Designing a nanobody against a bacterial bleomycin resistance protein

The target, bleomycin resistance protein: MSESILSTAIPQLPSGDIRITAAFFADGLGFEIAAVYAEQRFLIVRRGGAEVHFWQTDTAEDARHYGAASSCYIRVRGIDLLHAEFLRRGVQCRQAPLTQPWGMREMQVDDPYGNAIRFGEDPG

The starting nanobody, numbered sequentially along its chain: QVQLVESGGGLAKPGGSLRLSCVATGTSLRLSTVGWYRQAPGKDRELVAEIVLGVELNYADSVKGRFTISRDDAKNAVYLQMSDLKSEDTAVYYCNIRRYTFRGNIVEVYDYWGQGTRVTVSS

Every structure and every shift in binding described here is computed, not measured.

1. The F102→W swap enlarges a ring in the binder's CDR3 loop that rests against the target's A23, F24, D27 and G28. My read on the prediction: probably a loss in affinity. Tryptophan keeps D27 and G28 but lets go of A23 and F24, so the larger ring may fit this helix surface less snugly. The starting design stays.

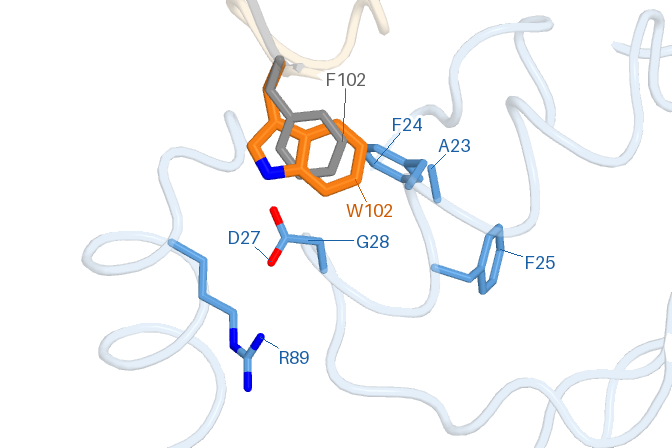
F102→W beside target A23, F24, D27 and G28, with the old side chain gray, the new one orange and the target's residues blue. Here and below, any dashes link polar atoms that lie close in one sampled model; the discussion ignores those that don't recur across predictions.

2. F102→L/N105→L replaces the same ring along with a CDR3 asparagine, which touches target F24 and Q92 and hydrogen-bonds to the backbone of Q92 and D110. For this mutant, the modelled interface binds about the same. L102 holds F24 and D27, while L105 makes no lasting contact. The contacts don't explain why losing those hydrogen bonds costs so little, and neither swap is kept.

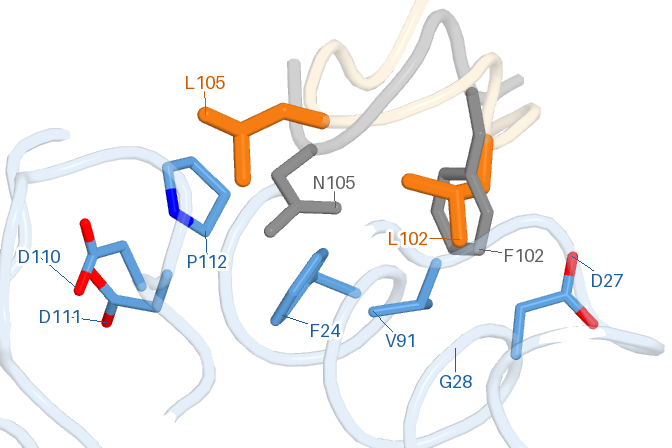
F102→L/N105→L near target F24, D27, G28 and D110.

3. L31→H/Y100→E alters a CDR1 leucine lying against target D27 and a CDR3 tyrosine covering target R19, I20 and A23. With these swaps built in, the target is predicted to find the binder a looser partner. H31 sits by target A26 and I33, and E100 reaches only A23. Glutamate might look like a match for R19, but no salt bridge forms. Losing the tyrosine's broad surface is a plausible cause, though the histidine could share the blame.

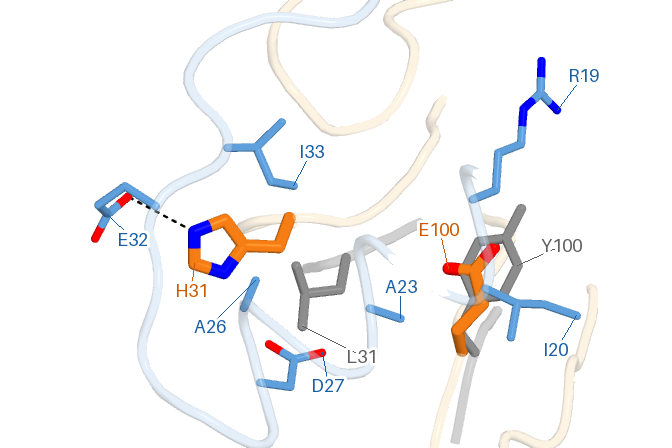
L31→H/Y100→E among target R19, I20, A23, A26, D27 and I33.

4. F102→N/V107→A shrinks both the ring on the target helix and a CDR3 valine that touches target I20 and F24. In the prediction, the change seems to do next to nothing. N102 stays against F24 and hydrogen-bonds to the backbone of A23, A107 keeps only I20, and the binder's E50 loses its salt bridge to target R19. The new hydrogen bond may offset some of these losses. The starting design remains the best so far.

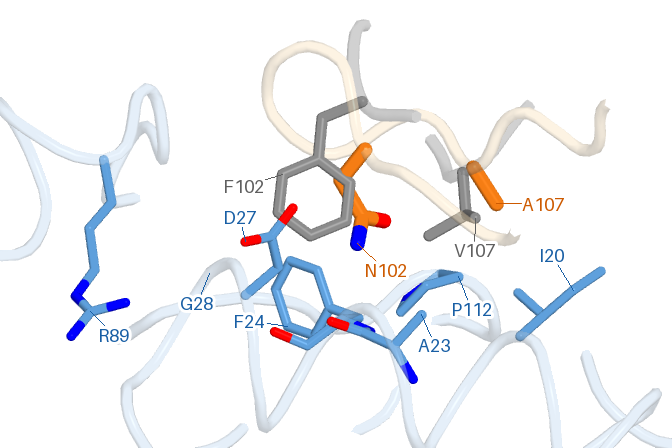
F102→N/V107→A beside target I20, A23, F24 and D27.

5. N105→R puts a long, positive side chain where asparagine meets target F24, Q92 and D110. If the binder takes it on, its predicted engagement will likely be preserved. Arginine gives up the old contacts and hydrogen-bonds to the backbone of target D111, while the binder's F102 trades A23 for G90 and V91. Position 105 appears to be forgiving, but the swap is not kept.

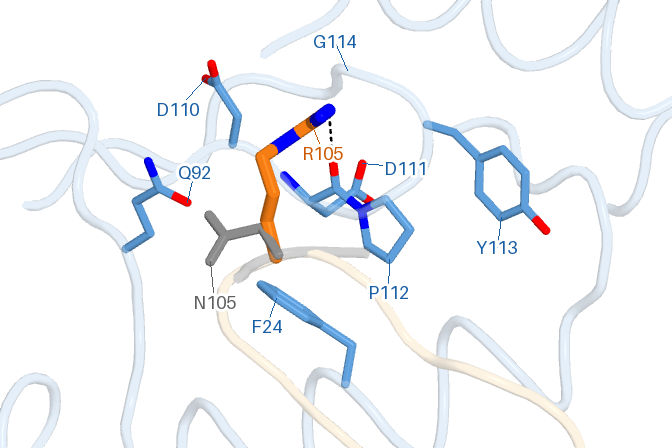
N105→R near target F24, Q92, D110 and D111.

6. E56→L/Y100→W/V109→Y spans two loops. In CDR2, E56 lies along target V36, Y37 and A38, hydrogen-bonding to the A38 backbone. In CDR3, Y100 covers target R19, I20 and A23, and V109 touches I20. My read on the model: probably a large loss in affinity. The mutant cannot be placed on the target with confidence. Leucine's side chain can't hydrogen-bond, and the bulkier rings might crowd I20, but no one swap can be singled out.

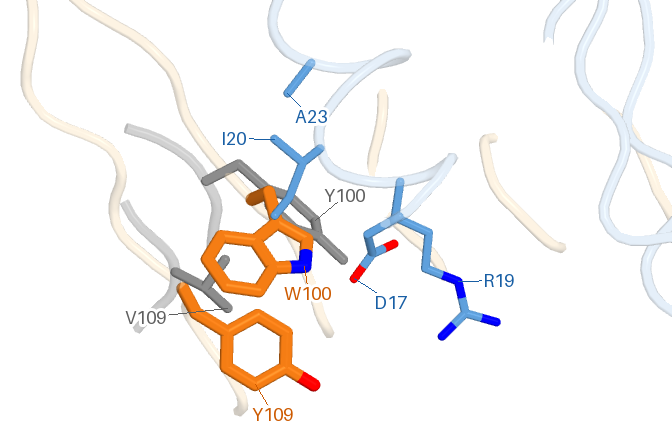
The Y100→W and V109→Y swaps around target D17, R19, I20 and A23.

7. V107→I/V109→L slightly enlarges two CDR3 valines, both touching target I20, with V107 also on F24. For this variant, the interface is predicted to bind better, making it the best design so far. I107 touches I20, while L109 has no steady partner. Elsewhere, binder Y100 gains a hydrogen bond to target D17, L53 picks up V36, and L31 moves from D27 to A26, although E50 and V52 both lose R19. The benefit may come from the binder settling differently, since the swapped residues add no contacts themselves.

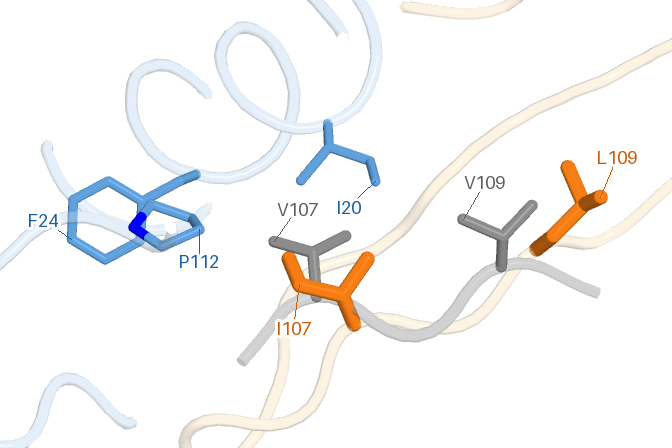
V107→I/V109→L beside target I20 and F24.

8. L29→F/G104→N/N105→S is made on this updated design. Binder L29 has no regular contact, G104 grazes target G90, and N105 touches and hydrogen-bonds to Q92 while pairing its backbone with that of G90. The target is expected to find this mutant an essentially unchanged partner. F29 stays out of contact, N104 still only grazes G90, and S105 loses Q92 but keeps the backbone bond. That bond needs no particular side chain, which may explain the tolerance. None of the swaps is carried forward.

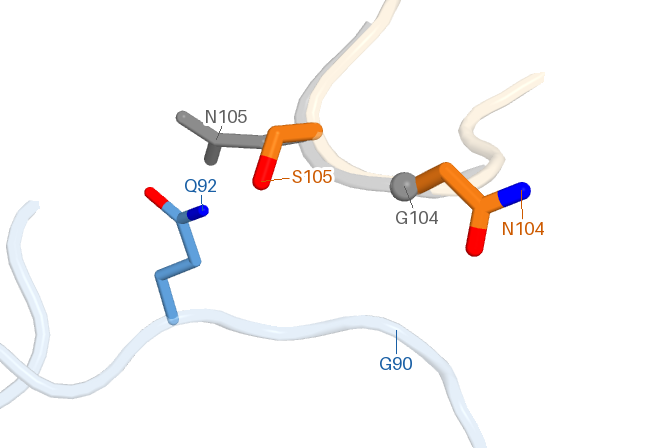
The G104→N and N105→S swaps next to target G90 and Q92.

9. F102→L/I106→V trims two CDR3 residues. In the best design so far, F102 sits among target F24, D27, G28, G90 and V91, with its backbone hydrogen-bonded to D27, while I106 has no consistent contact. The change seems to hurt predicted binding. L102 retains only F24, V106 still contributes no contact, and binder N105 loses its backbone pairing with G90. The missing ring is the natural suspect, but this pair alone can't establish that.

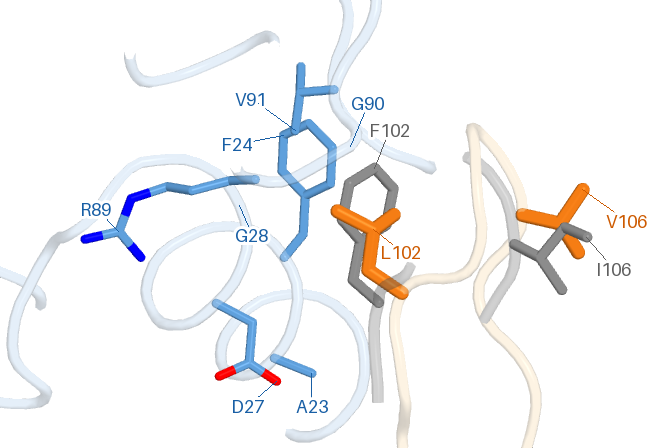
F102→L/I106→V near target F24, D27, G28, G90 and V91.

10. F102→L now comes alone, removing the ring that spans the target's helix and its G90–V91 loop. If the binder takes on this swap, its modelled engagement will likely be impaired. Leucine touches F24 and D27 but misses G28 and the loop, and binder Y100 loses its bond to target D17. So this swap is enough to do harm without I106→V. Leucine was tolerated in mutant 2, perhaps because the starting phenylalanine had no loop contacts to lose, though N105→L was also present there.

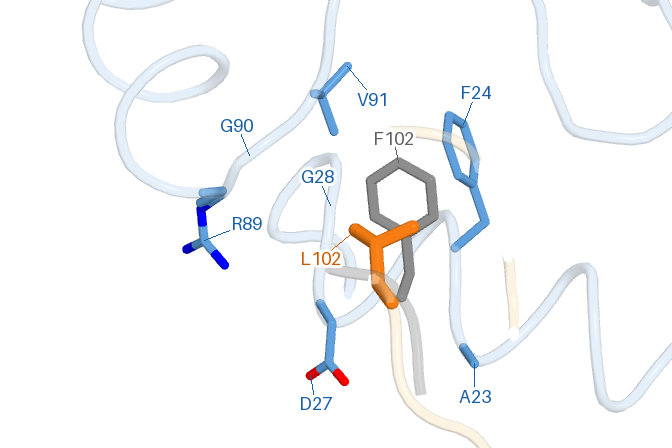
F102→L among target F24, D27, G28, G90 and V91.

11. L53→P changes a CDR2 leucine nestled against target R19, A22 and V36. Here's my read on the prediction: probably a steep drop in affinity. No reliable bound arrangement emerges. Proline is shorter than leucine, restricts the backbone and lacks an amide hydrogen, so it may both vacate the patch and distort the loop.

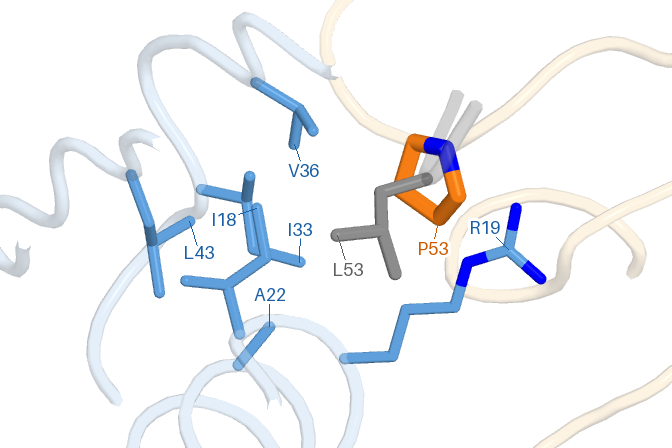
L53→P beside target R19, A22 and V36.

12. T33→V/T101→F/G104→N works at the margins of the interface. Binder T33 just brushes target R19, T101 brushes A23 and D27, and G104 brushes G90. For this mutant, the computed interface binds better, and all three swaps join the best design so far. The new side chains remain peripheral, with N104 also grazing R89. Binder R30 loses its salt bridge to target D27, V52 loses V36, and L53 loses A22. The contacts don't account for the gain. The swaps might steady the loops, but none can be credited individually.

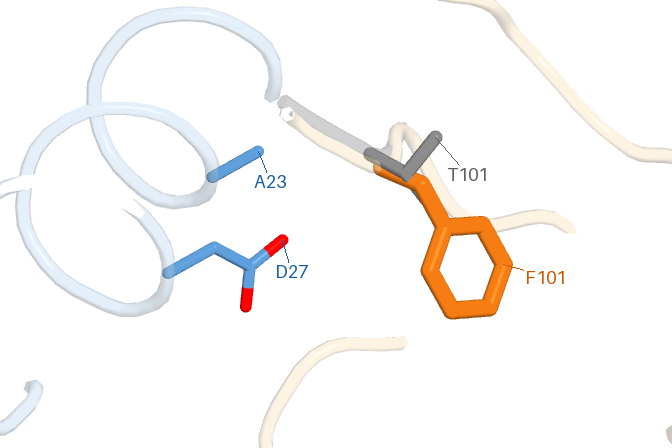
The T101→F swap next to target A23 and D27.

13. L53→Y puts a ring in place of the CDR2 leucine, which now touches only target V36. With this swap, the target is predicted to find the binder a looser partner. Tyrosine keeps V36 and adds R19, so extra contact does not guarantee a better design. Taken with the proline result, this suggests the site suits leucine's particular shape, and the leucine stays.

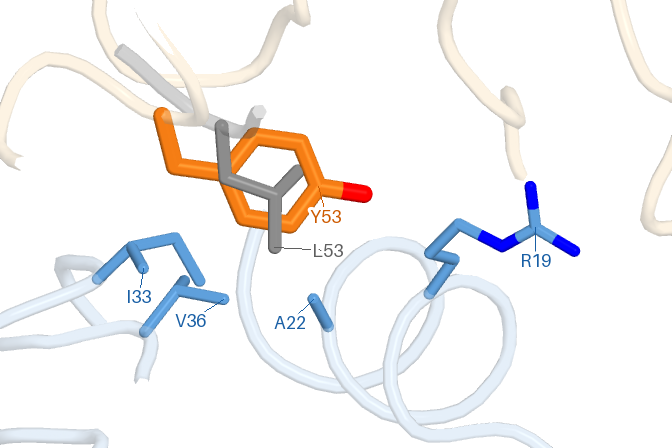
L53→Y among target R19, A22, I33 and V36.

14. F102→M offers a flexible chain to the site formed by target F24, D27, G28, G90 and V91. The change seems to hurt, going by the prediction. Methionine keeps F24, G28, V91 and the backbone bond to D27, but its side chain no longer lies against D27 or G90. Binder N105 also loses its hydrogen bond to Q92, and I107 its contact with target P112. Being hydrophobic is apparently not enough here, and a flat ring of the right size probably fills the space better.

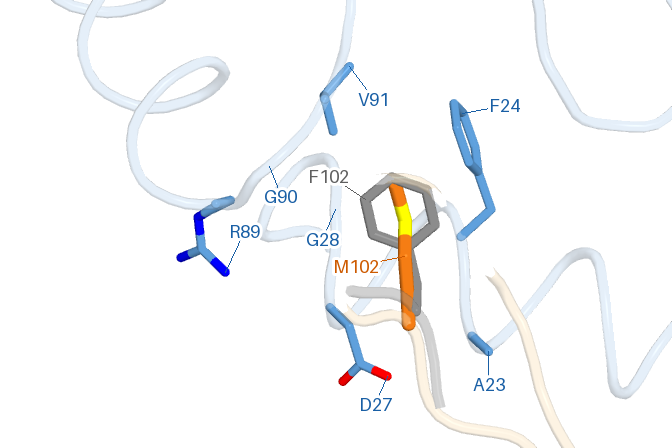
F102→M among target F24, D27, G28, G90 and V91.

15. L53→I/R98→N/Y100→E alters the leucine on target V36, a CDR3 arginine with no stable contact, and the tyrosine on target R19 and I20. If the binder takes these on, its predicted engagement will likely be severely impaired. The model finds no convincing way to dock it. Y100→E also appeared in the weaker mutant 3, which makes it a suspect, but position 53 has been sensitive too and the effects can't be separated.

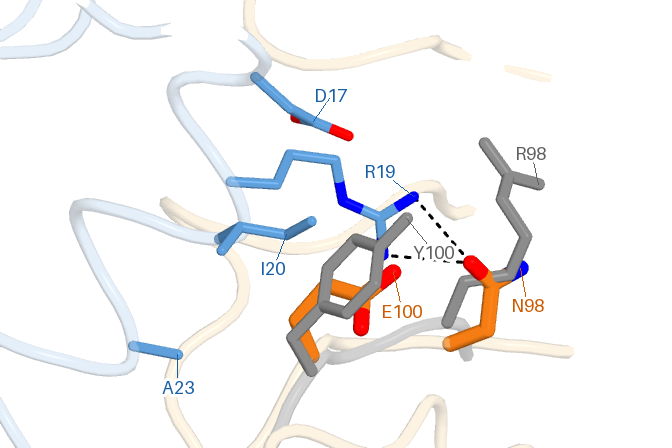
The Y100→E and R98→N swaps near target D17, R19, I20 and A23.

16. L109→V restores the starting residue at a CDR3 position where leucine has no steady hold on the target. My read on the model: probably a gain in affinity, so the swap is kept. Valine makes no lasting contact either, which points to an indirect effect. Binder R30 regains its salt bridge to target D27, and L31 trades I33 for A23 and D27, while R99's salt bridge and F102's backbone bond to D27 disappear. In hindsight, V107→I was probably the useful half of mutant 7, though the background has changed since.

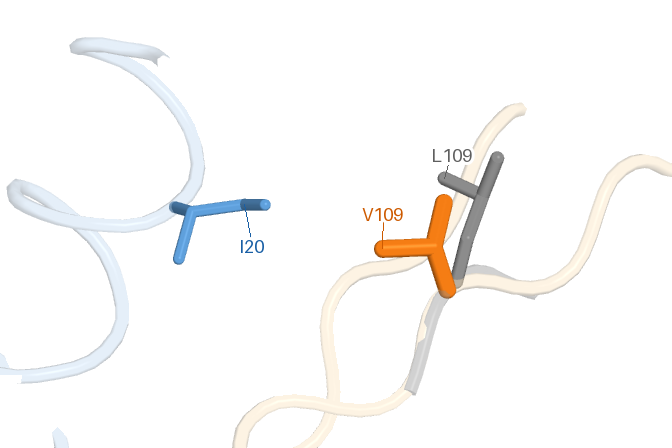
L109→V near target I20.

Mutant 16 is the best design overall. It differs from the start by T33→V/T101→F/G104→N/V107→I, has a confidently modelled interface, and is predicted to bind far better.

Its sequence: QVQLVESGGGLAKPGGSLRLSCVATGTSLRLSVVGWYRQAPGKDRELVAEIVLGVELNYADSVKGRFTISRDDAKNAVYLQMSDLKSEDTAVYYCNIRRYFFRNNIIEVYDYWGQGTRVTVSS

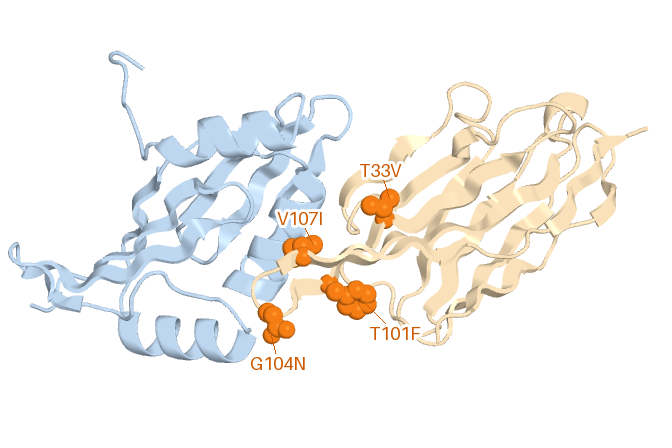
The final complex, with the target pale blue, the binder pale orange and side chains that differ from the start as orange spheres.

For this target, the predictions favor a binder that covers the helix running through R19, I20, A23, F24 and D27 with well-fitted, largely hydrophobic side chains. In CDR3, that means phenylalanine at 102 reaching from the helix to target G90 and V91, tyrosine at 100 over R19, I20 and A23, and isoleucine at 107 against I20, A23 and F24. Valine beats leucine at 109, position 105 tolerates varied side chains, and the binder's V33, F101 and N104 are supported only as a set.

In CDR2, the predictions favor leucine at 53, with V52 and V55 alongside it on the target's I33–V36 strand. Binder E56 hydrogen-bonds to the target's A38 backbone and R30 pairs with target D27, although neither was tested alone.

The swaps to avoid are tryptophan, leucine or methionine at 102, and proline or tyrosine at 53. Replacing Y100 also looks risky, even with a glutamate that could in principle pair with R19, though it was only ever changed alongside other residues.